# Side-chain replacements in a minibinder for a Pseudodesulfovibrio glycosyl transferase

The target is a family 2 glycosyl transferase from Pseudodesulfovibrio, possibly a single domain of it.

Target sequence: MGENTTTKPQFSVIIPVYDEAANINSTINHVAEVAQSHTVEIIVCDGGPGHETIAAIETPGVITIPSKPGRGIQLNTGAAHASGEILLFLHADTRLPSTAFQDIAHALSGASVAGAFSLAIDSSSIELKIIAWFANLRSRLERLPYGDQAHFVRTAVFRSLGGYAPIPIMEDVAFFKQINRQRLPISILAGKVTTSSRRWDKEGMVHRTLTNWWLRLRYAMGARPEDLVRHYRPHDSEAGQ

Starting binder: MTREEKLEIIAEEMQEFMEENDMSPKEFAEKLAYFFENFWDAYEWFNDALSSGNKEKFMEFFEEMLKE

Backbone model:
């Protein structure tokens, strides 16, 4: 009795942004369309210097939060405002499959406490398809899905683990590394999130991708983020560090 | 993770890729060969991960490859 005076959303979708004013409304509308009968709150956390992305949001009801730059900082800031039972961390240039919320709910109704989708890149290029295939294979073999695969987690578990580590890069790897150390069960879903190919330079796209995955793998094996950050391409980071 | 569990994951991912791209096993092998010919170090890391399961050796090899 008196358990809850307001309806609590099932999901909180946290979208870190940096200079995404041109895309953010499309992303918000997409999330709303995929949500269908699920109760979803959308939280946009803007690390851009003028916070122009949240100023461009047209959809009423979206929670907008100005933040310091840094993907981990932005994700944690968004999560601190979340009231949903499940957190979904979604990059602004990423599309969910139409069944996304059903699939997350199903995965977390069992033993799993966290997970991610598989990755697709929005391109007909066979090279980019093979890159995504390797990313998916590696994430399953290592149990280390990267943040571009859209992490999801029970909110209570996220908070009990202390959220994303306050490090300049590799916060996505650090989070699932902690889950693996505690032997917590996860699901990496066969359903795919689709990310934009516009971030990829044709001549260097494979080399850049392998370099970024190599840096993440070095971090997973013990390299310090401070030693890695000089090799990290800022264009490949949502945080703009 | 056991070798058998790793092989099952790999087989599943290969089957899904071929179905999604309307690709025969021969076509897929040809595309992988092209990719690995251009990125030999990725092939060696992939193969070591499957065979040894030794993450430390996998990382050391890629670290050496990335030196300039």

All structures and binding effects described here were computed, and none has been tested experimentally.

## 1. M59Y

Replacing the binder's M59 with tyrosine left predicted stability about the same. Neither side chain, on helix 4, made steady contact with the target. The binder shifted, its F39 trading target L210 for E127 and its F46 losing target L137. The starting design remained the incumbent.

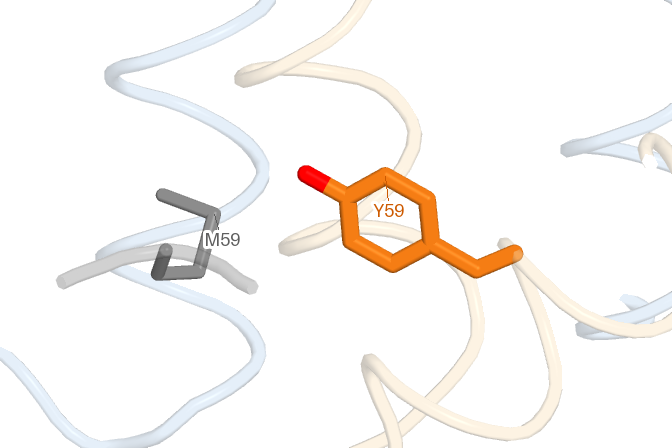
M59Y with no target residue close enough to draw; close-ups show old side chains in gray, new ones in orange and target residues in blue. Only one of the repeated predictions is pictured each time, with dashes for its possible hydrogen bonds; the text follows the consensus of the predictions, so the two can differ.

## 2. F17W, F46Y and M59E

Together, F17W, F46Y and M59E were disfavored by the calculation. In the incumbent, F17 on helix 1 lay against target I126, K129, I130 and W133, while F46 on helix 3 met target F134 and L137. M59 made no steady contact. A larger ring or added hydroxyl may have fitted these mostly nonpolar surfaces poorly, but the variant had no reliable pose to inspect.

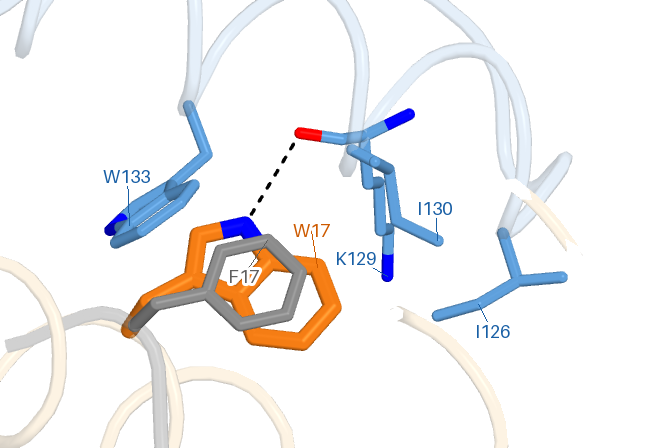
F17W beside target I126, K129, I130 and W133.

## 3. F17V, W45Y and F46Q

The combination of F17V, W45Y and F46Q was predicted to destabilize the complex. It altered three aromatic contacts at once, including that of binder W45 with target W214. Losing nonpolar surface is a plausible cause, though the placement was uncertain and no replacement can be singled out.

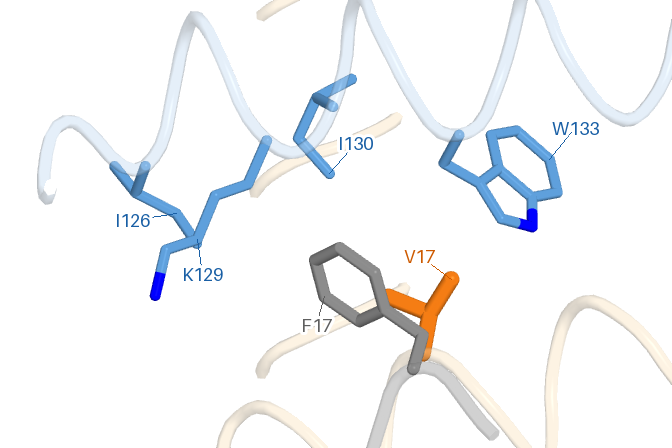
F17V with target I126, K129, I130 and W133.

## 4. L32W

The calculation disfavored L32W. On binder helix 2, the leucine had nestled against target W133 and F134. Tryptophan may have been too bulky beside those rings, although no dependable pose emerged to confirm a clash.

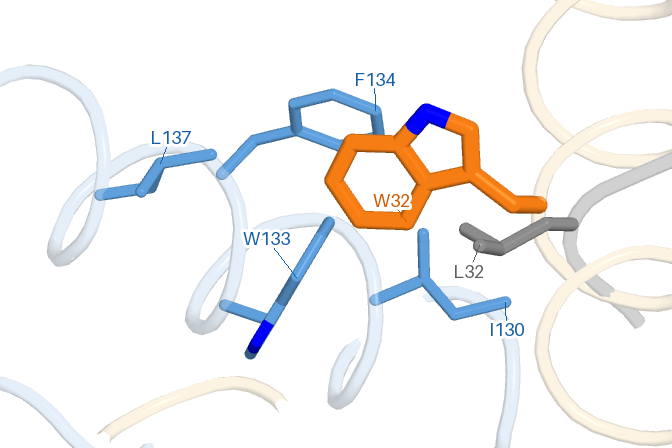
L32W laid onto the earlier pose, near target I130, W133, F134 and L137.

## 5. M14I

M14I was also predicted to destabilize the complex. The methionine on binder helix 1 had touched target W133, and the variant could not be placed with confidence. Isoleucine branches close to the backbone and reaches less far, which may have made that contact harder to keep.

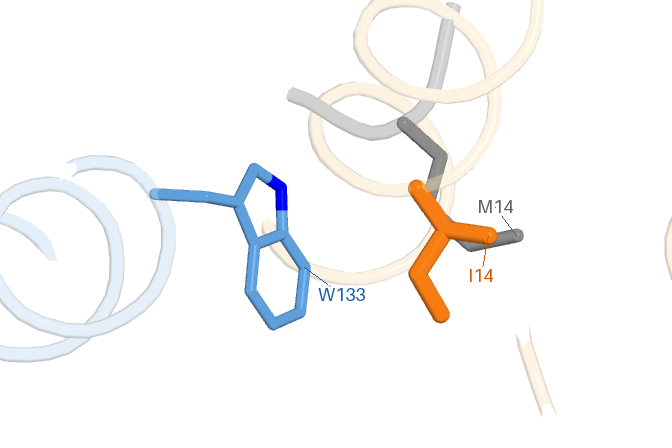
M14I next to target W133.

## 6. K57V

K57V was predicted to stabilize the complex by a large margin and became the incumbent. Neither lysine nor valine at this helix 4 position touched the target steadily, so direct contacts do not explain the gain. The pose did change: binder F35 and F39 picked up target E127, and binder W45 met target W213, while binder L32, F35 and F36 left target F134. The effect may have come through the packing of the binder's own helices.

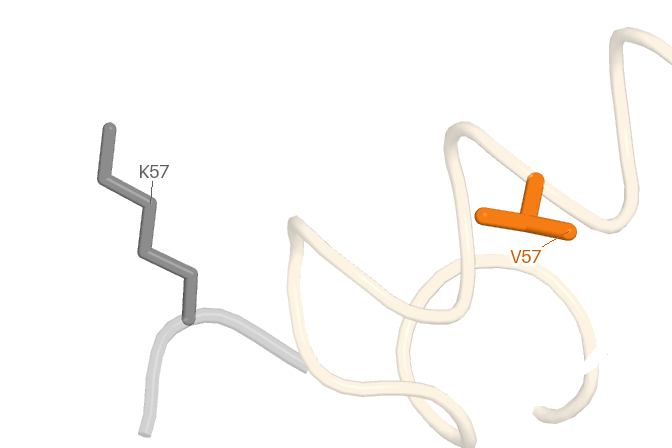
K57V, with the old binder laid onto the new pose and no target residue close enough to draw.

## 7. M14F

The calculation favored M14F, which was carried forward alongside V57. Like methionine, the binder's new phenylalanine rested against target W133, and its flat ring probably offered a better match to the tryptophan. The earlier isoleucine result, though obtained before K57V, also suggests that shape mattered here beyond hydrophobicity alone.

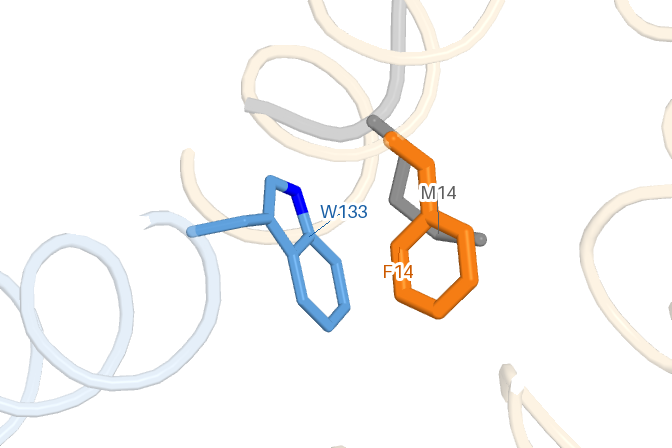
M14F beside target W133.

## 8. M1A, E13Q and F46L

A variant carrying M1A, E13Q and F46L was predicted to destabilize the complex. Alanine at the binder's N-terminus lost methionine's contacts with target L141 and R143. On helix 1, Q13 made a hydrogen bond to target R140 where E13 had formed a salt bridge, and neighboring E12 lost its own bridge to that arginine. Binder L46 still touched target F134. Weaker charge pairing and the lost terminal contacts could both have contributed.

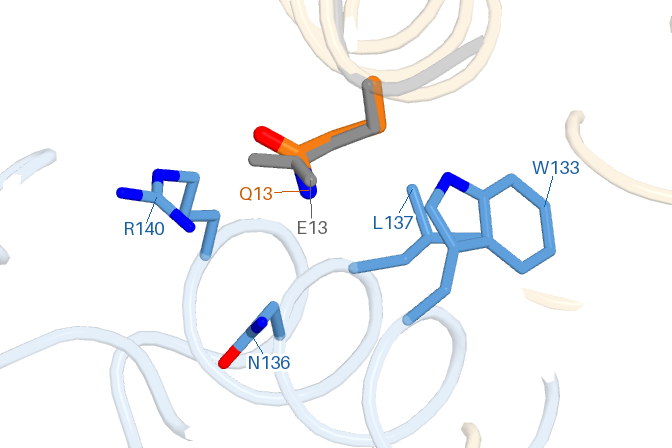
E13Q among target W133, N136, L137 and R140, with the old binder laid onto the new pose.

## 9. F39H, A49S and F58L

F39H, A49S and F58L were jointly favored, giving a new incumbent. In a binder loop, H39 kept phenylalanine's contact with target E127 and added a hydrogen bond, a sensible match for a carboxylate. S49 on helix 3 retained target R138 but lost F134. L58 on helix 4 retained target L137 while giving up W133 and F134.

As the binder shifted, its A42 reached target L210 and its W45 reached R138, while its D41 and D48 lost hydrogen bonds to target H207 and W214, respectively. No single replacement can be credited.

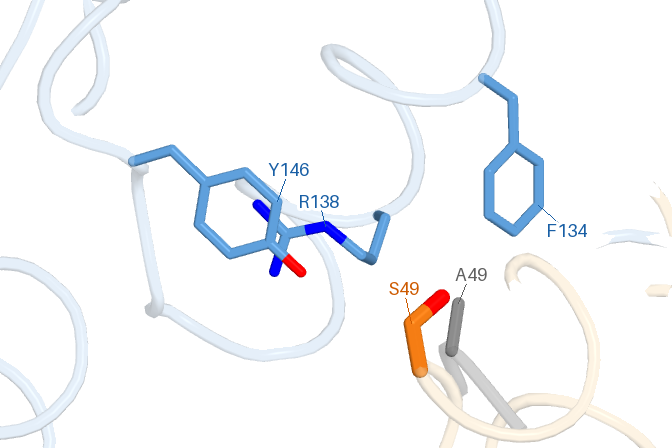
A49S near target F134, R138 and Y146, with the old binder laid onto the new pose.

## 10. E16L, E20D and L58P

Combining E16L, E20D and L58P was predicted to destabilize the complex severely. Both helix 1 glutamates had formed salt bridges with target K192; D20 preserved its bridge, but L16 could not. P58 lost the contact with target L137, and binder S49 and L50 left target R138 as the pose moved. Proline lacks a backbone amide hydrogen and may have disrupted helix 4, although its effect was not isolated.

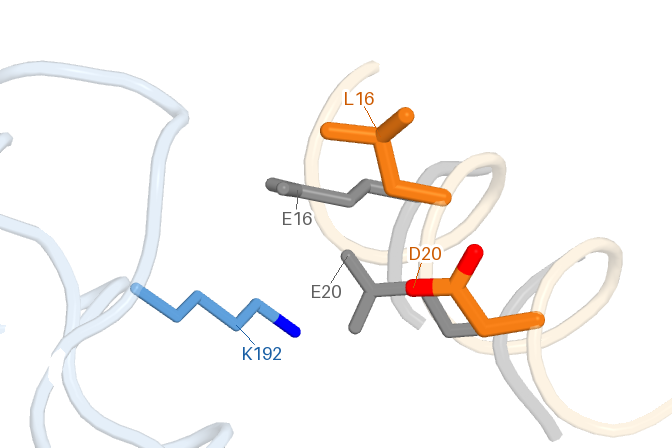
E20D and E16L with target K192, the old binder laid onto the new pose.

## 11. F17L, D41K and L66F

With F17L, D41K and L66F, predicted stability hardly changed, and the incumbent stayed. Binder L17 kept target K129 and W133 but lost I126 and I130. In a binder loop, D41 had only grazed target H207 and L210, whereas the longer K41 hydrogen-bonded to T211 and lay against W214. Position 66 on helix 4 made no steady contact either way. Gains and losses may have canceled.

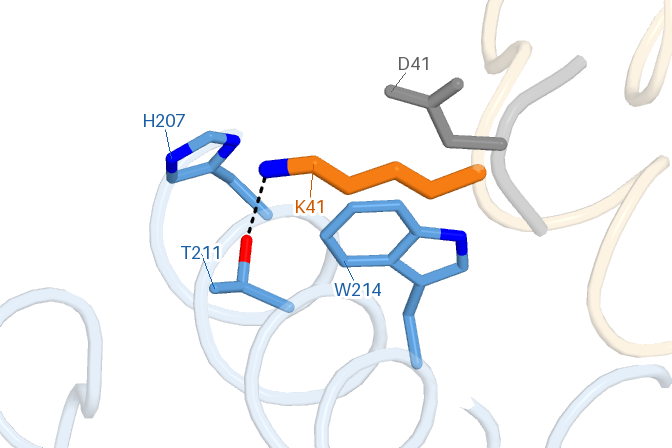
D41K near target H207, T211 and W214, with the old binder laid onto the new pose.

## 12. D48E

The calculation was indifferent to D48E, and it was not kept. The longer glutamate on binder helix 3 reached target W214, where aspartate had no steady partner. That extra contact apparently added little.

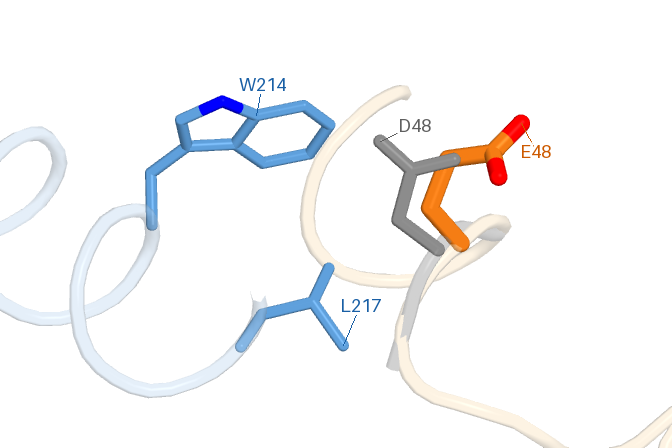
D48E beside target W214 and L217, with the old binder laid onto the new pose.

## 13. I10T

I10T made little difference to predicted stability, leaving the incumbent in place. Isoleucine on binder helix 1 had fitted against target L137 and L141, which the smaller, more polar threonine only brushed. Neighboring binder residues also covered these leucines, perhaps cushioning the loss.

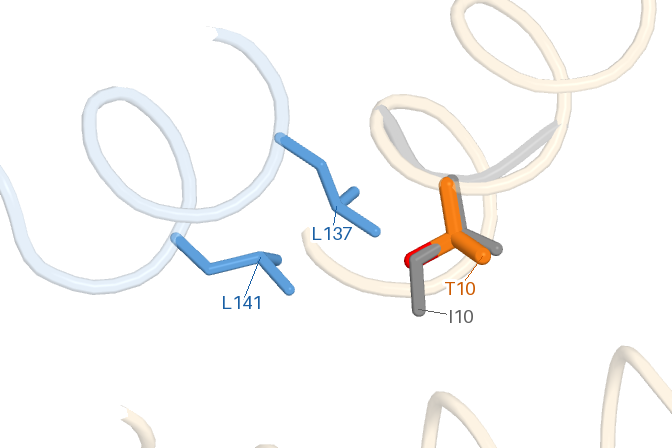
I10T with target L137 and L141, the old binder laid onto the new pose.

## 14. K31E

K31E was roughly neutral in the calculation and was set aside. Lysine on binder helix 2 had skimmed target I130, while glutamate touched I126 in a shifted pose. Neither formed a salt bridge with the target, which may explain why reversing the charge mattered so little.

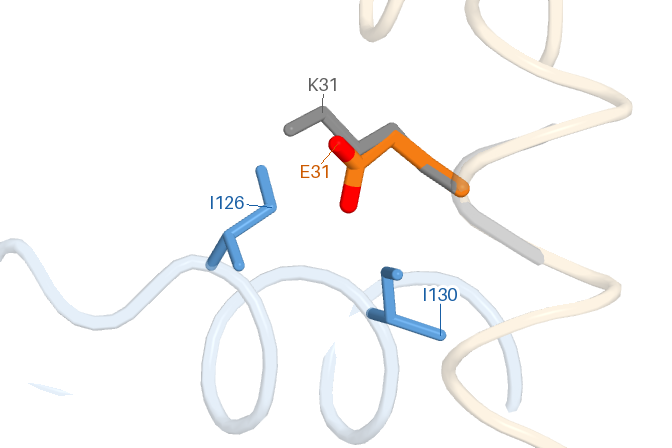
K31E near target I126 and I130, with the old binder laid onto the new pose.

## 15. F46L

On its own, F46L left predicted stability essentially unchanged and was not adopted. Leucine preserved the binder's contact with target F134, and binder E13 gained packing against target R140 as the pose shifted. A ring thus seemed dispensable here. This points toward M1A or E13Q as the trouble in variant 8, although the incumbent had changed since then.

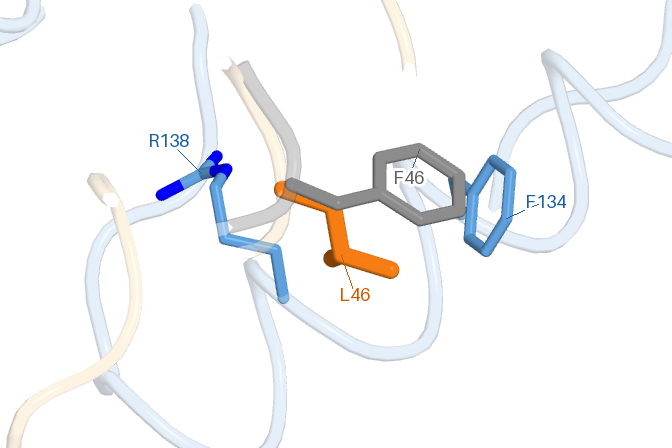
F46L beside target F134 and R138, with the old binder laid onto the new pose.

## What the target wants from a binder

The best design was variant 9, carrying M14F, F39H, A49S, K57V and F58L. The calculation favored it strongly over the start and modeled its interface with confidence.

Final binder: MTREEKLEIIAEEFQEFMEENDMSPKEFAEKLAYFFENHWDAYEWFNDSLSSGNKEVLMEFFEEMLKE

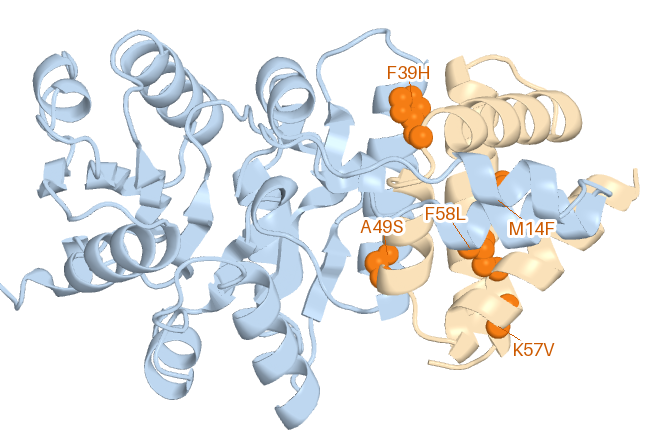
The final complex, with the target in pale blue, the binder in pale orange and side chains that differ from the start as orange spheres.

The predictions favor nonpolar cover for the target's helical surface from I126 to L141. Binder F14, F17, F28 and L32 gathered around target W133, with phenylalanine preferred at 14. Binder F35 covered target I130 and I131, W45 and F46 met F134, and I9, I10 and L58 lined the L137 and L141 patch. Leucine was tolerated at binder position 46 and threonine at 10. Valine at 57 brought the largest predicted gain without a steady target contact.

Around that patch, the favored models paired complementary polar groups: binder E12 and E13 with target R140, E16 and E20 with K192, H39 with E127, and S51 and N54 with E142. The predictions argue against isoleucine at binder position 14 and tryptophan at 32. More tentatively, since these were tried only in combinations, they discourage proline at 58, trimming several aromatic contacts at once, and removing the acids that face target R140 and K192.